Changes to a minibinder against a barstar family protein

The target is a barstar family protein from Oleidesulfovibrio.

Target sequence: MKDRQLLLFTDSSVHFCSKQSDIRDRYAESKVMETSFANVKSKLDLMIEIEKVMQFPDYFGRNWDALEECMQDMKWLPAKHYILIIHDAEDCWKNIPEVVYTLIEIWVDSALYWRKRETAFHLVFTV

Starting binder sequence: SIEDKIADVNDKIEATRYEMADVADKIFSGEGDIEENIKKYKELDEKLEELLKERKELIKQLQ

Backbone model:
């Protein structure tokens, strides 16, 4: 539909959704990665969770620079477009908001990188 | 001057990021109307992207 087409060409790359019964249908041509931040209590926990859901290679150094490098590589998980869905981030946001902010900033930078390659790179928080 | 315009855009970018953080806090905490806050965050994000494009164009004028 027009929303799917608009999303693929929008500059906005980080989204909030209150409830998503059909979110995967809207992104059917995309690689959908989905995880929960319910147990993320530290920067290291966040790194491990992202490493797992995005299938980062063993050389991932679990630091912000390494995160950005891997997000802009993704050779191990090739796709036309990428969507990461994160559930249950409320406690993570309350307790370590600067870590979540930094993730968002790195995601935006990575989305700009991918946009130049005609690849959408979207992050969705369900709330 | 171009430098003055860049400084002004940088100020607007910082203010917009601060507003986005405030709205995200309301969304995650469940404060207020969730649908209104989600819409506001999207509007601010679009504004931020426009400001980033404006800054890029101004920096090109220094070259």
């Amino acid at each position: 539909m027009k929303d799917r087409q608009l999303l693929l060409f929008t500059d906005s790359s980080v989204h909030f959704c209150s409830k998503q019964s059909d979110i995967r249908d809207r992104y059917a041509e995309s690689k959908v990665m989905e995880t929960s931040f319910a147990n993320v209590k530290s920067k290291l926990d966040l790194m491990i969770e992202i490493e797992k859901v995005m299938q980062f290679p063993d050389y991932f150094g679990r630091n912000w620079d390494a995160l950005e490098e891997c997000m802009q590589d993704m050779k191990w998980l090739p796709a036309k477009h990428y969507i990461l869905i994160i559930h249950d981030a409320e406690d993570c946001w309350k307790n370590i908001p600067e870590v979540v902010y930094t993730l968002i900033e790195i995601w935006v930078d990575s989305a700009l990188y991918w946009r130049k390659r005609e690849t959408a790179f979207h992050l969705v928080f369900t709330v | 001057s171009i430098e003055d315009k860049i400084a002004d855009v940088n100020d607007k970018i910082e203010a917009t990021r601060y507003e986005m953080a405030d709205v995200a806090d309301k969304i995650f905490s469940g404060e207020g109307d969730i649908e209104e806050n989600i819409k506001k965050y999207k509007e601010l994000d679009e504004k931020l992207e426009e400001l980033l494009k404006e800054r890029k164009e101004l920096i090109k004028q220094l070259q």

All structures and binding outcomes here are computed predictions, not experimental measurements.

1. A24W comes out far behind the parent (the best design so far, here the starting binder) in the prediction. The binder's A24, in helix 1, rests against target W93. With tryptophan there, no reliable pose is found, which suggests too little room for a large ring. The change is dropped.

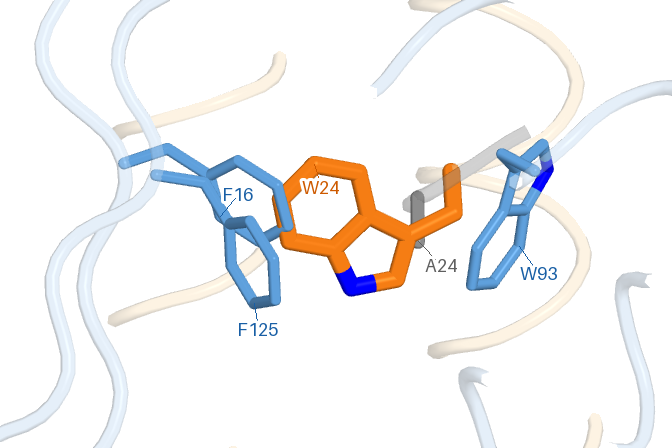
A24W laid onto the parent's pose near target F16, W93 and F125, with the old side chain gray, the new one orange and target residues blue. Here and below, any dashes link polar atoms that lie close in one sampled model; the text counts only contacts that most of the models share.

2. With A24Q+D25L+I34T+Y41F, the modelled interaction gets much weaker. In the parent, A24 and D25 meet target W93, D25 through a hydrogen bond, while I34 and Y41 in helix 2 touch target V127 and F16. The variant has no dependable pose and is discarded. Crowding and the loss of hydrogen bonding are plausible causes, but cannot be separated.

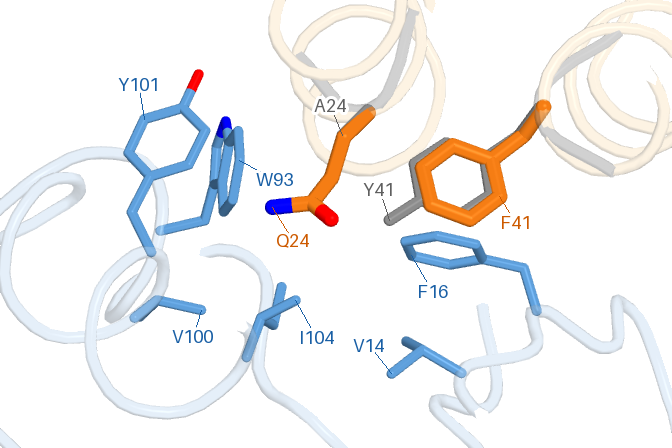
A24Q+Y41F laid onto the parent's pose, with target V14, F16, W93, V100, Y101 and I104.

3. F28S+D45Y falls far behind in the prediction and is dropped. The binder's F28 nestles among target F16, A89, E90, W93, F125 and V127, and its D45 hydrogen-bonds to target S12. The variant cannot be placed with confidence. Serine would leave the largely hydrophobic pocket unfilled, though tyrosine may contribute too.

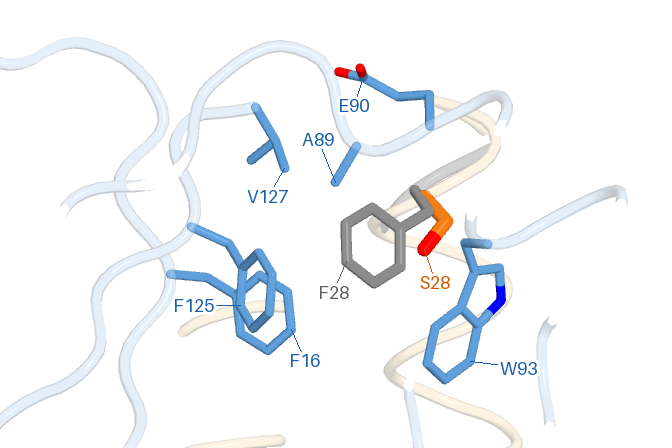
F28S laid onto the parent's pose, with target F16, A89, E90, W93, F125 and V127.

4. A24F makes the modelled interaction much weaker, so the parent stays. As with tryptophan, no reliable pose emerges. The space beside target W93 appears to suit a methyl group far better than a ring.

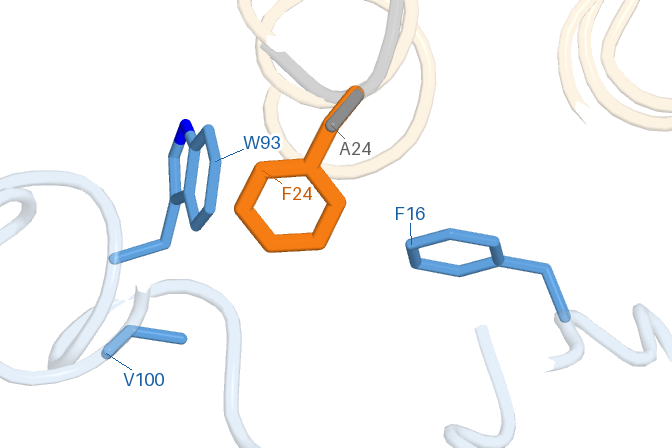
A24F laid onto the parent's pose, with target F16, W93 and V100.

5. E19K+L48F comes out ahead in the prediction and becomes the parent. Binder position 19 has no steady target contact before or after. In helix 2, F48 reaches target E105 and V108, which leucine did not steadily touch. This added packing is the likelier benefit, although it is not isolated, and the binder loses hydrogen bonds from D25 to target W93 and from D45 to target S12.

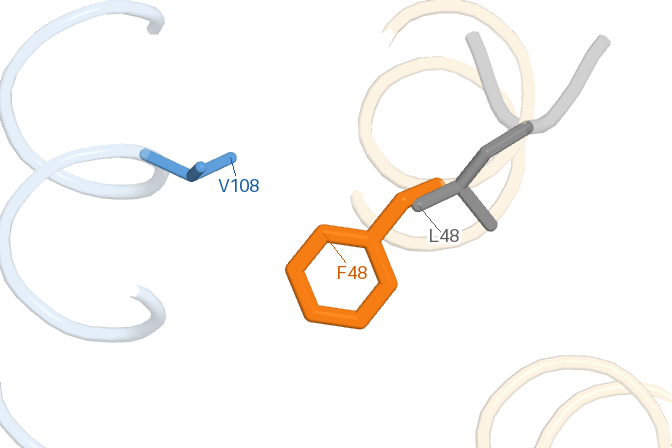
L48F beside target V108.

6. With D45M, the modelled interaction gets stronger, and the change is kept. Aspartate touched target S12 and V14 and hydrogen-bonded to the backbone of S13 and V14. Methionine gives up those bonds, retains the packing and extends to target I104. A flexible, uncharged chain probably suits this partly hydrophobic surface better. Nearby, the binder's K42 gains a salt bridge to target D11, while its E49 loses one to target R115.

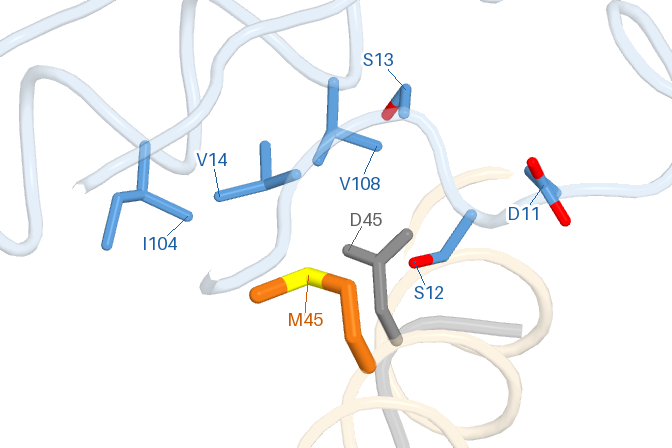
D45M with target D11, S12, S13, V14, I104 and V108.

7. R17F lands far behind in the prediction and is dropped. The binder's R17, in helix 1, lay against target Y101 and hydrogen-bonded to it. The binder now adopts a different pose, with F17 against target F16, W93 and V127. The ring may be competing for the patch that held binder F28.

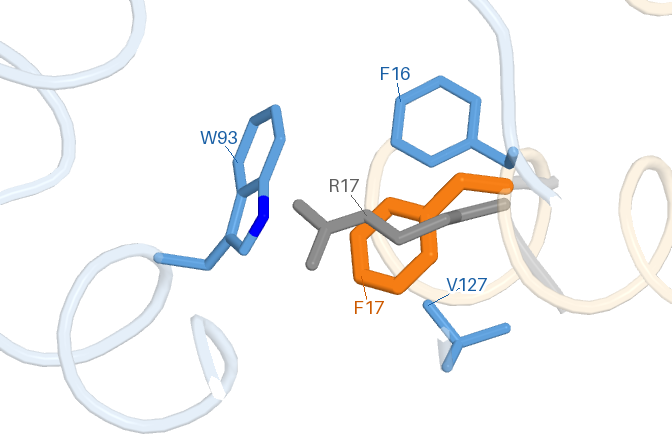
R17F with target F16, W93 and V127, the parent laid onto the new pose.

8. For R17L+Y41Q+E49L+R55I, the modelled interaction is much weaker, and the parent stands. The pose is again different: L17 meets target F16 and W93, L49 meets target Y101 and I104, and I55 meets target P97, while Q41 only grazes target F16. Gone are the hydrogen bonds from R17 to target Y101 and from E49 to target S13, and the salt bridge from R55 to target E105. These polar links may help hold the binder in register.

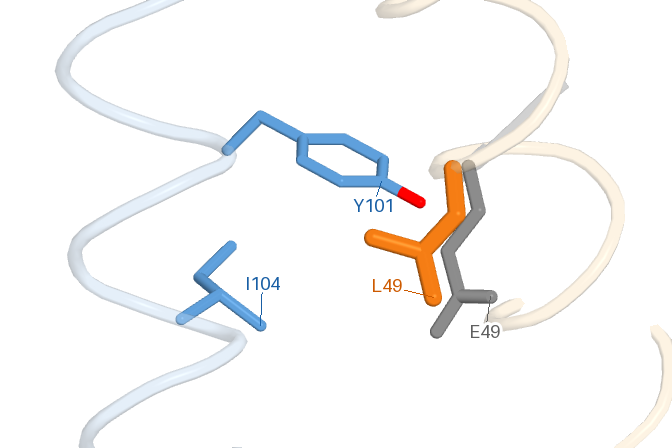
E49L with target Y101 and I104, the parent laid onto the new pose.

9. K42S+K56E pulls ahead in the prediction and is carried forward. Position 42 gives up its salt bridge to target D11, leaving serine brushing target S12. Further along helix 2, K56 only skimmed target D109, whereas E56 forms a salt bridge with target K116. That charge match is a plausible benefit, but binder D25 also regains its hydrogen bond to target W93, and F28 its contact with target F125.

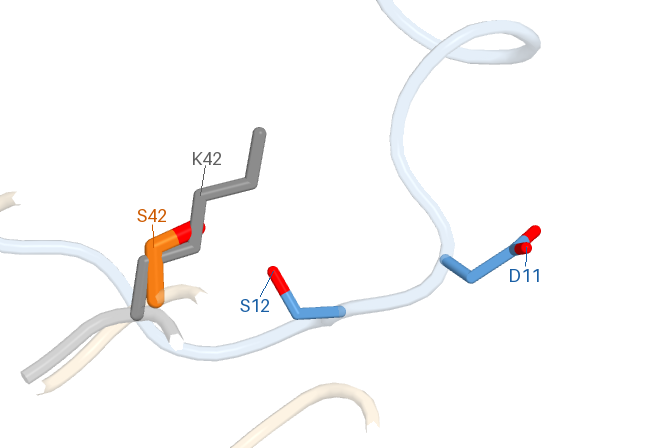
K42S beside target D11 and S12.

10. R17S+E56K weakens the modelled interaction and is not kept. In this parent, R17 touches target Y101 and forms a salt bridge with target E105, but the short serine scarcely reaches Y101. Restoring lysine at 56 removes the bridge to target K116. Either lost charge pair could matter.

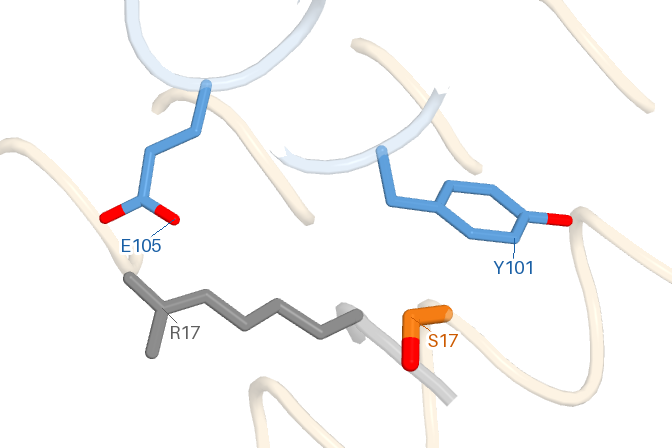
R17S with target Y101 and E105.

11. K53Y comes out behind in the prediction and is dropped. The binder's K53 lay against target L112, close to the like charge of target R115. Tyrosine removes that charge but makes no steady contact, and binder E49 loses its packing on target V108. The lost packing seems to outweigh any relief from repulsion.

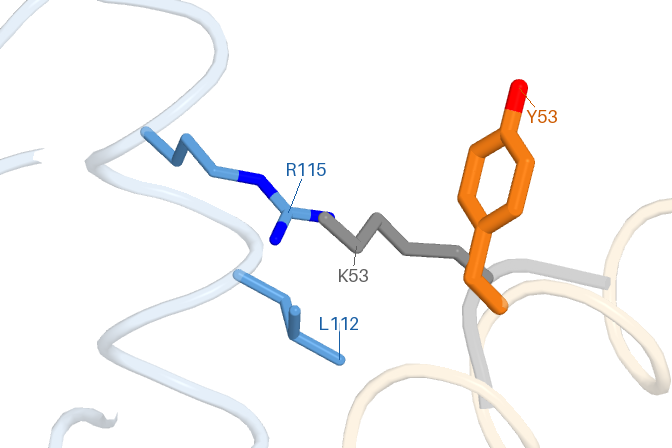
K53Y near target L112 and R115.

12. With A24T+F28A+E46H+K53N, the modelled interaction gets much weaker, so the parent stays. T24 gains a hydrogen bond to target Y101, and H46 one to the backbone of target D11. However, A28 keeps only target E90 and W93 from the pocket phenylalanine filled, and N53 hardly reaches target L112. The new bonds probably cannot repay the lost hydrophobic contact.

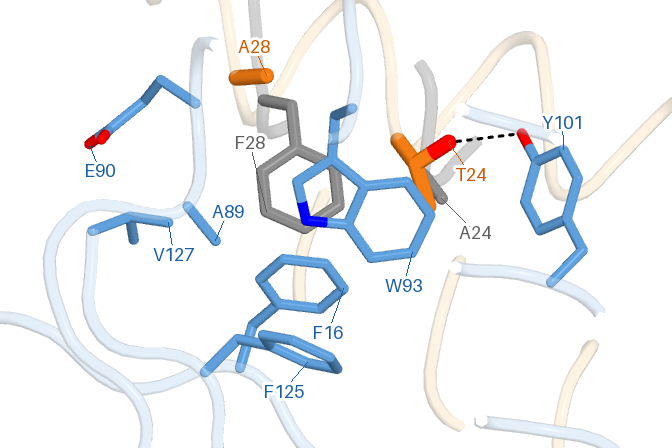
F28A+A24T with target F16, A89, E90, W93, Y101, F125 and V127.

13. E46N+E49S trails the parent in the prediction and is discarded. N46 removes a negative charge beside target D11 and hydrogen-bonds to the backbone of target S12, both seemingly helpful. E49, however, packed against target S12 and V108, hydrogen-bonded to the side chain and backbone of S13, and paired with R115. Serine retains only glancing contacts, making it the likelier cause.

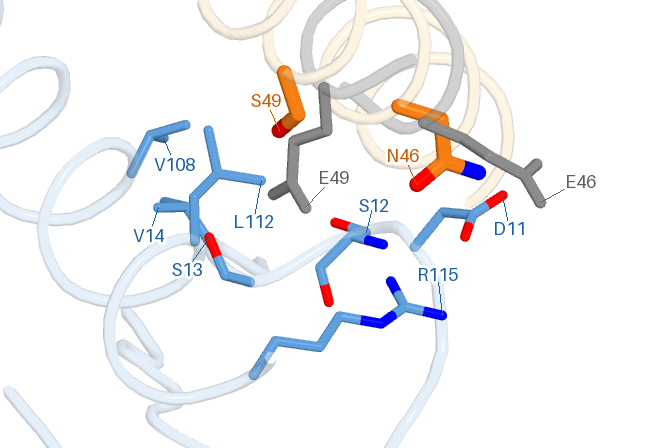
E49S+E46N with target D11, S12, S13, V14, V108, L112 and R115.

14. F28A+M45F leaves the modelled interaction much weaker and is dropped. No trustworthy pose remains. Alanine would vacate the pocket by target F16 and W93, while a rigid ring may fit poorly where M45 lay along target S12, V14 and V108.

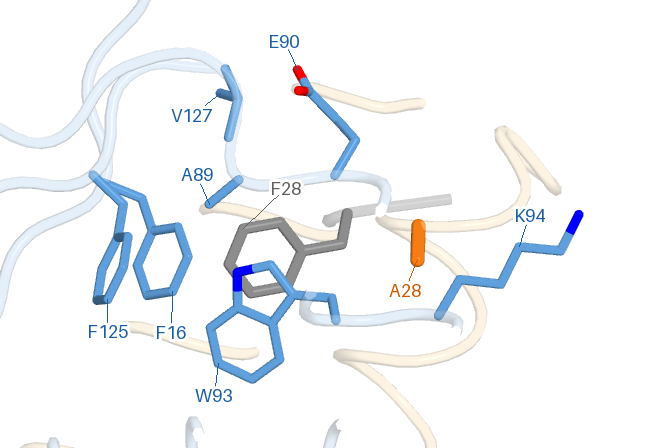
F28A with target F16, A89, E90, W93, K94, F125 and V127.

15. A24V+I38W finishes far behind in the prediction, and the parent holds. V24 still touches target F16 and W93, and W38, in helix 2, adds target C17 to isoleucine's contact with F16. Yet the pose shifts, breaking the salt bridge from R17 to target E105 and the hydrogen bond from D25 to target W93. The extra bulk may push the binder out of place.

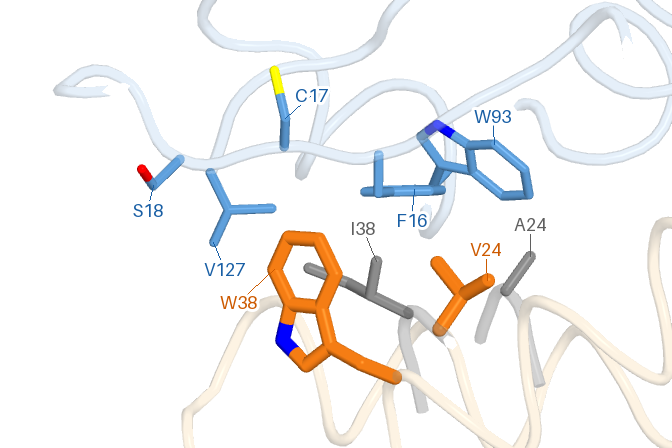
I38W+A24V with target F16, C17, S18, W93 and V127.

16. With M20L+A21F+K39E+K53L, the modelled interaction gets stronger, giving a new parent. Binder positions 20 and 39 have no steady target contact before or after. In helix 1, A21 only brushed target W93, whereas F21 packs against target W93, P97 and Y101, a ring-rich surface suited to an aromatic partner. L53 keeps the contact with target L112 without placing a positive charge near R115. Both may help, though neither is tested alone.

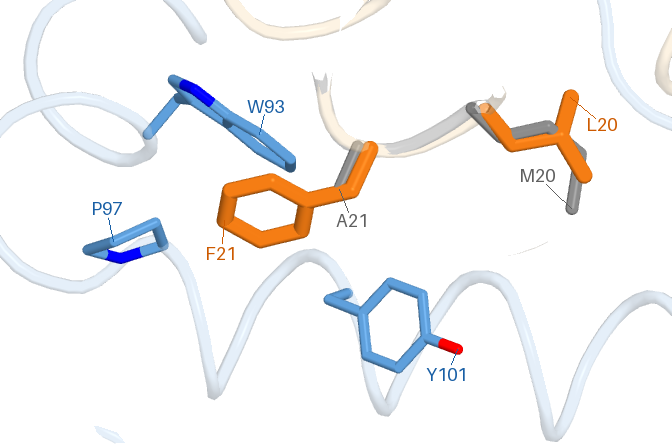
A21F+M20L with target W93, P97 and Y101.

17. F28L+I38Y+E49Q+E56M comes out far behind in the prediction and is dropped. Q49 preserves the hydrogen bonds to target S13, and Y38 touches target M1 as well as F16. But L28 loses target A89, F125 and V127, M56 cannot form the salt bridge to target K116, and binder D25 leaves target W93. An underfilled pocket and lost polar links probably share the responsibility.

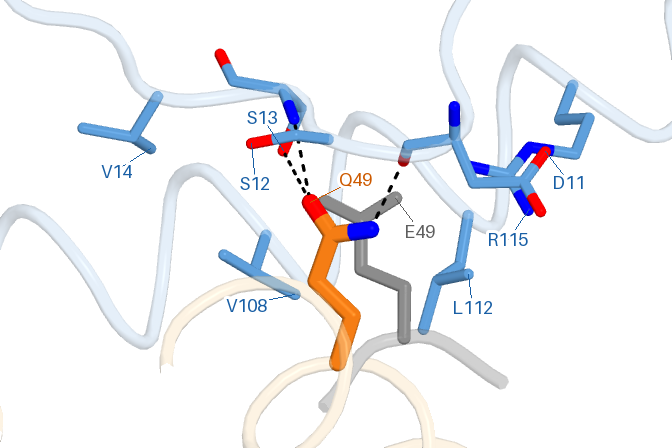
E49Q with target D11, S12, S13, V14, V108, L112 and R115.

The best design is the one from step 16, carrying E19K+M20L+A21F+K39E+K42S+D45M+L48F+K53L+K56E. It comes out far ahead of the starting binder in the prediction, with a confidently modelled interface.

Final binder sequence: SIEDKIADVNDKIEATRYKLFDVADKIFSGEGDIEENIEKYSELMEKFEELLLEREELIKQLQ

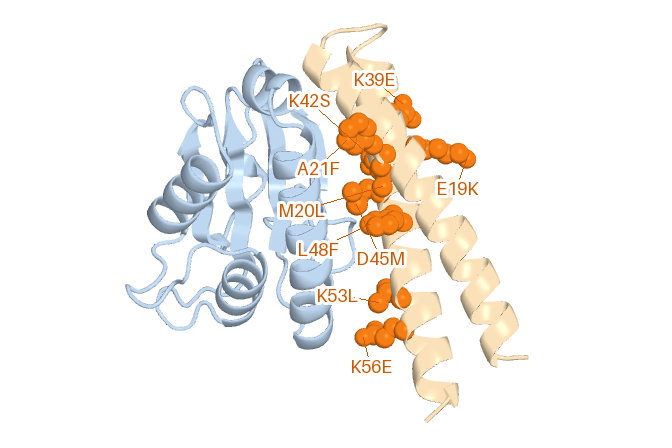
The final complex, with the target pale blue, the binder pale orange and side chains that differ from the start shown as orange spheres.

Against this target, the predictions favor close hydrophobic packing held in register by polar links. On binder helix 1, they favor phenylalanine at 28 in the pocket around target F16 and W93, a small alanine at 24, and an aromatic ring at 21 against target W93, P97 and Y101. Binder I27, I34, I38 and Y41 cover target F16 and V127. Along helix 2, the favored side chains are a flexible methionine at 45 and phenylalanine at 48, both by target V108, and leucine at 53 on target L112. The polar links run from binder R17 to target E105, D25 to W93, E49 to S13 and E56 to K116.

The predictions most directly disfavor large rings at binder position 24, phenylalanine at 17 and tyrosine at 53. Evidence from combined changes also argues against shrinking F28, enlarging I38, or replacing E49 or E56.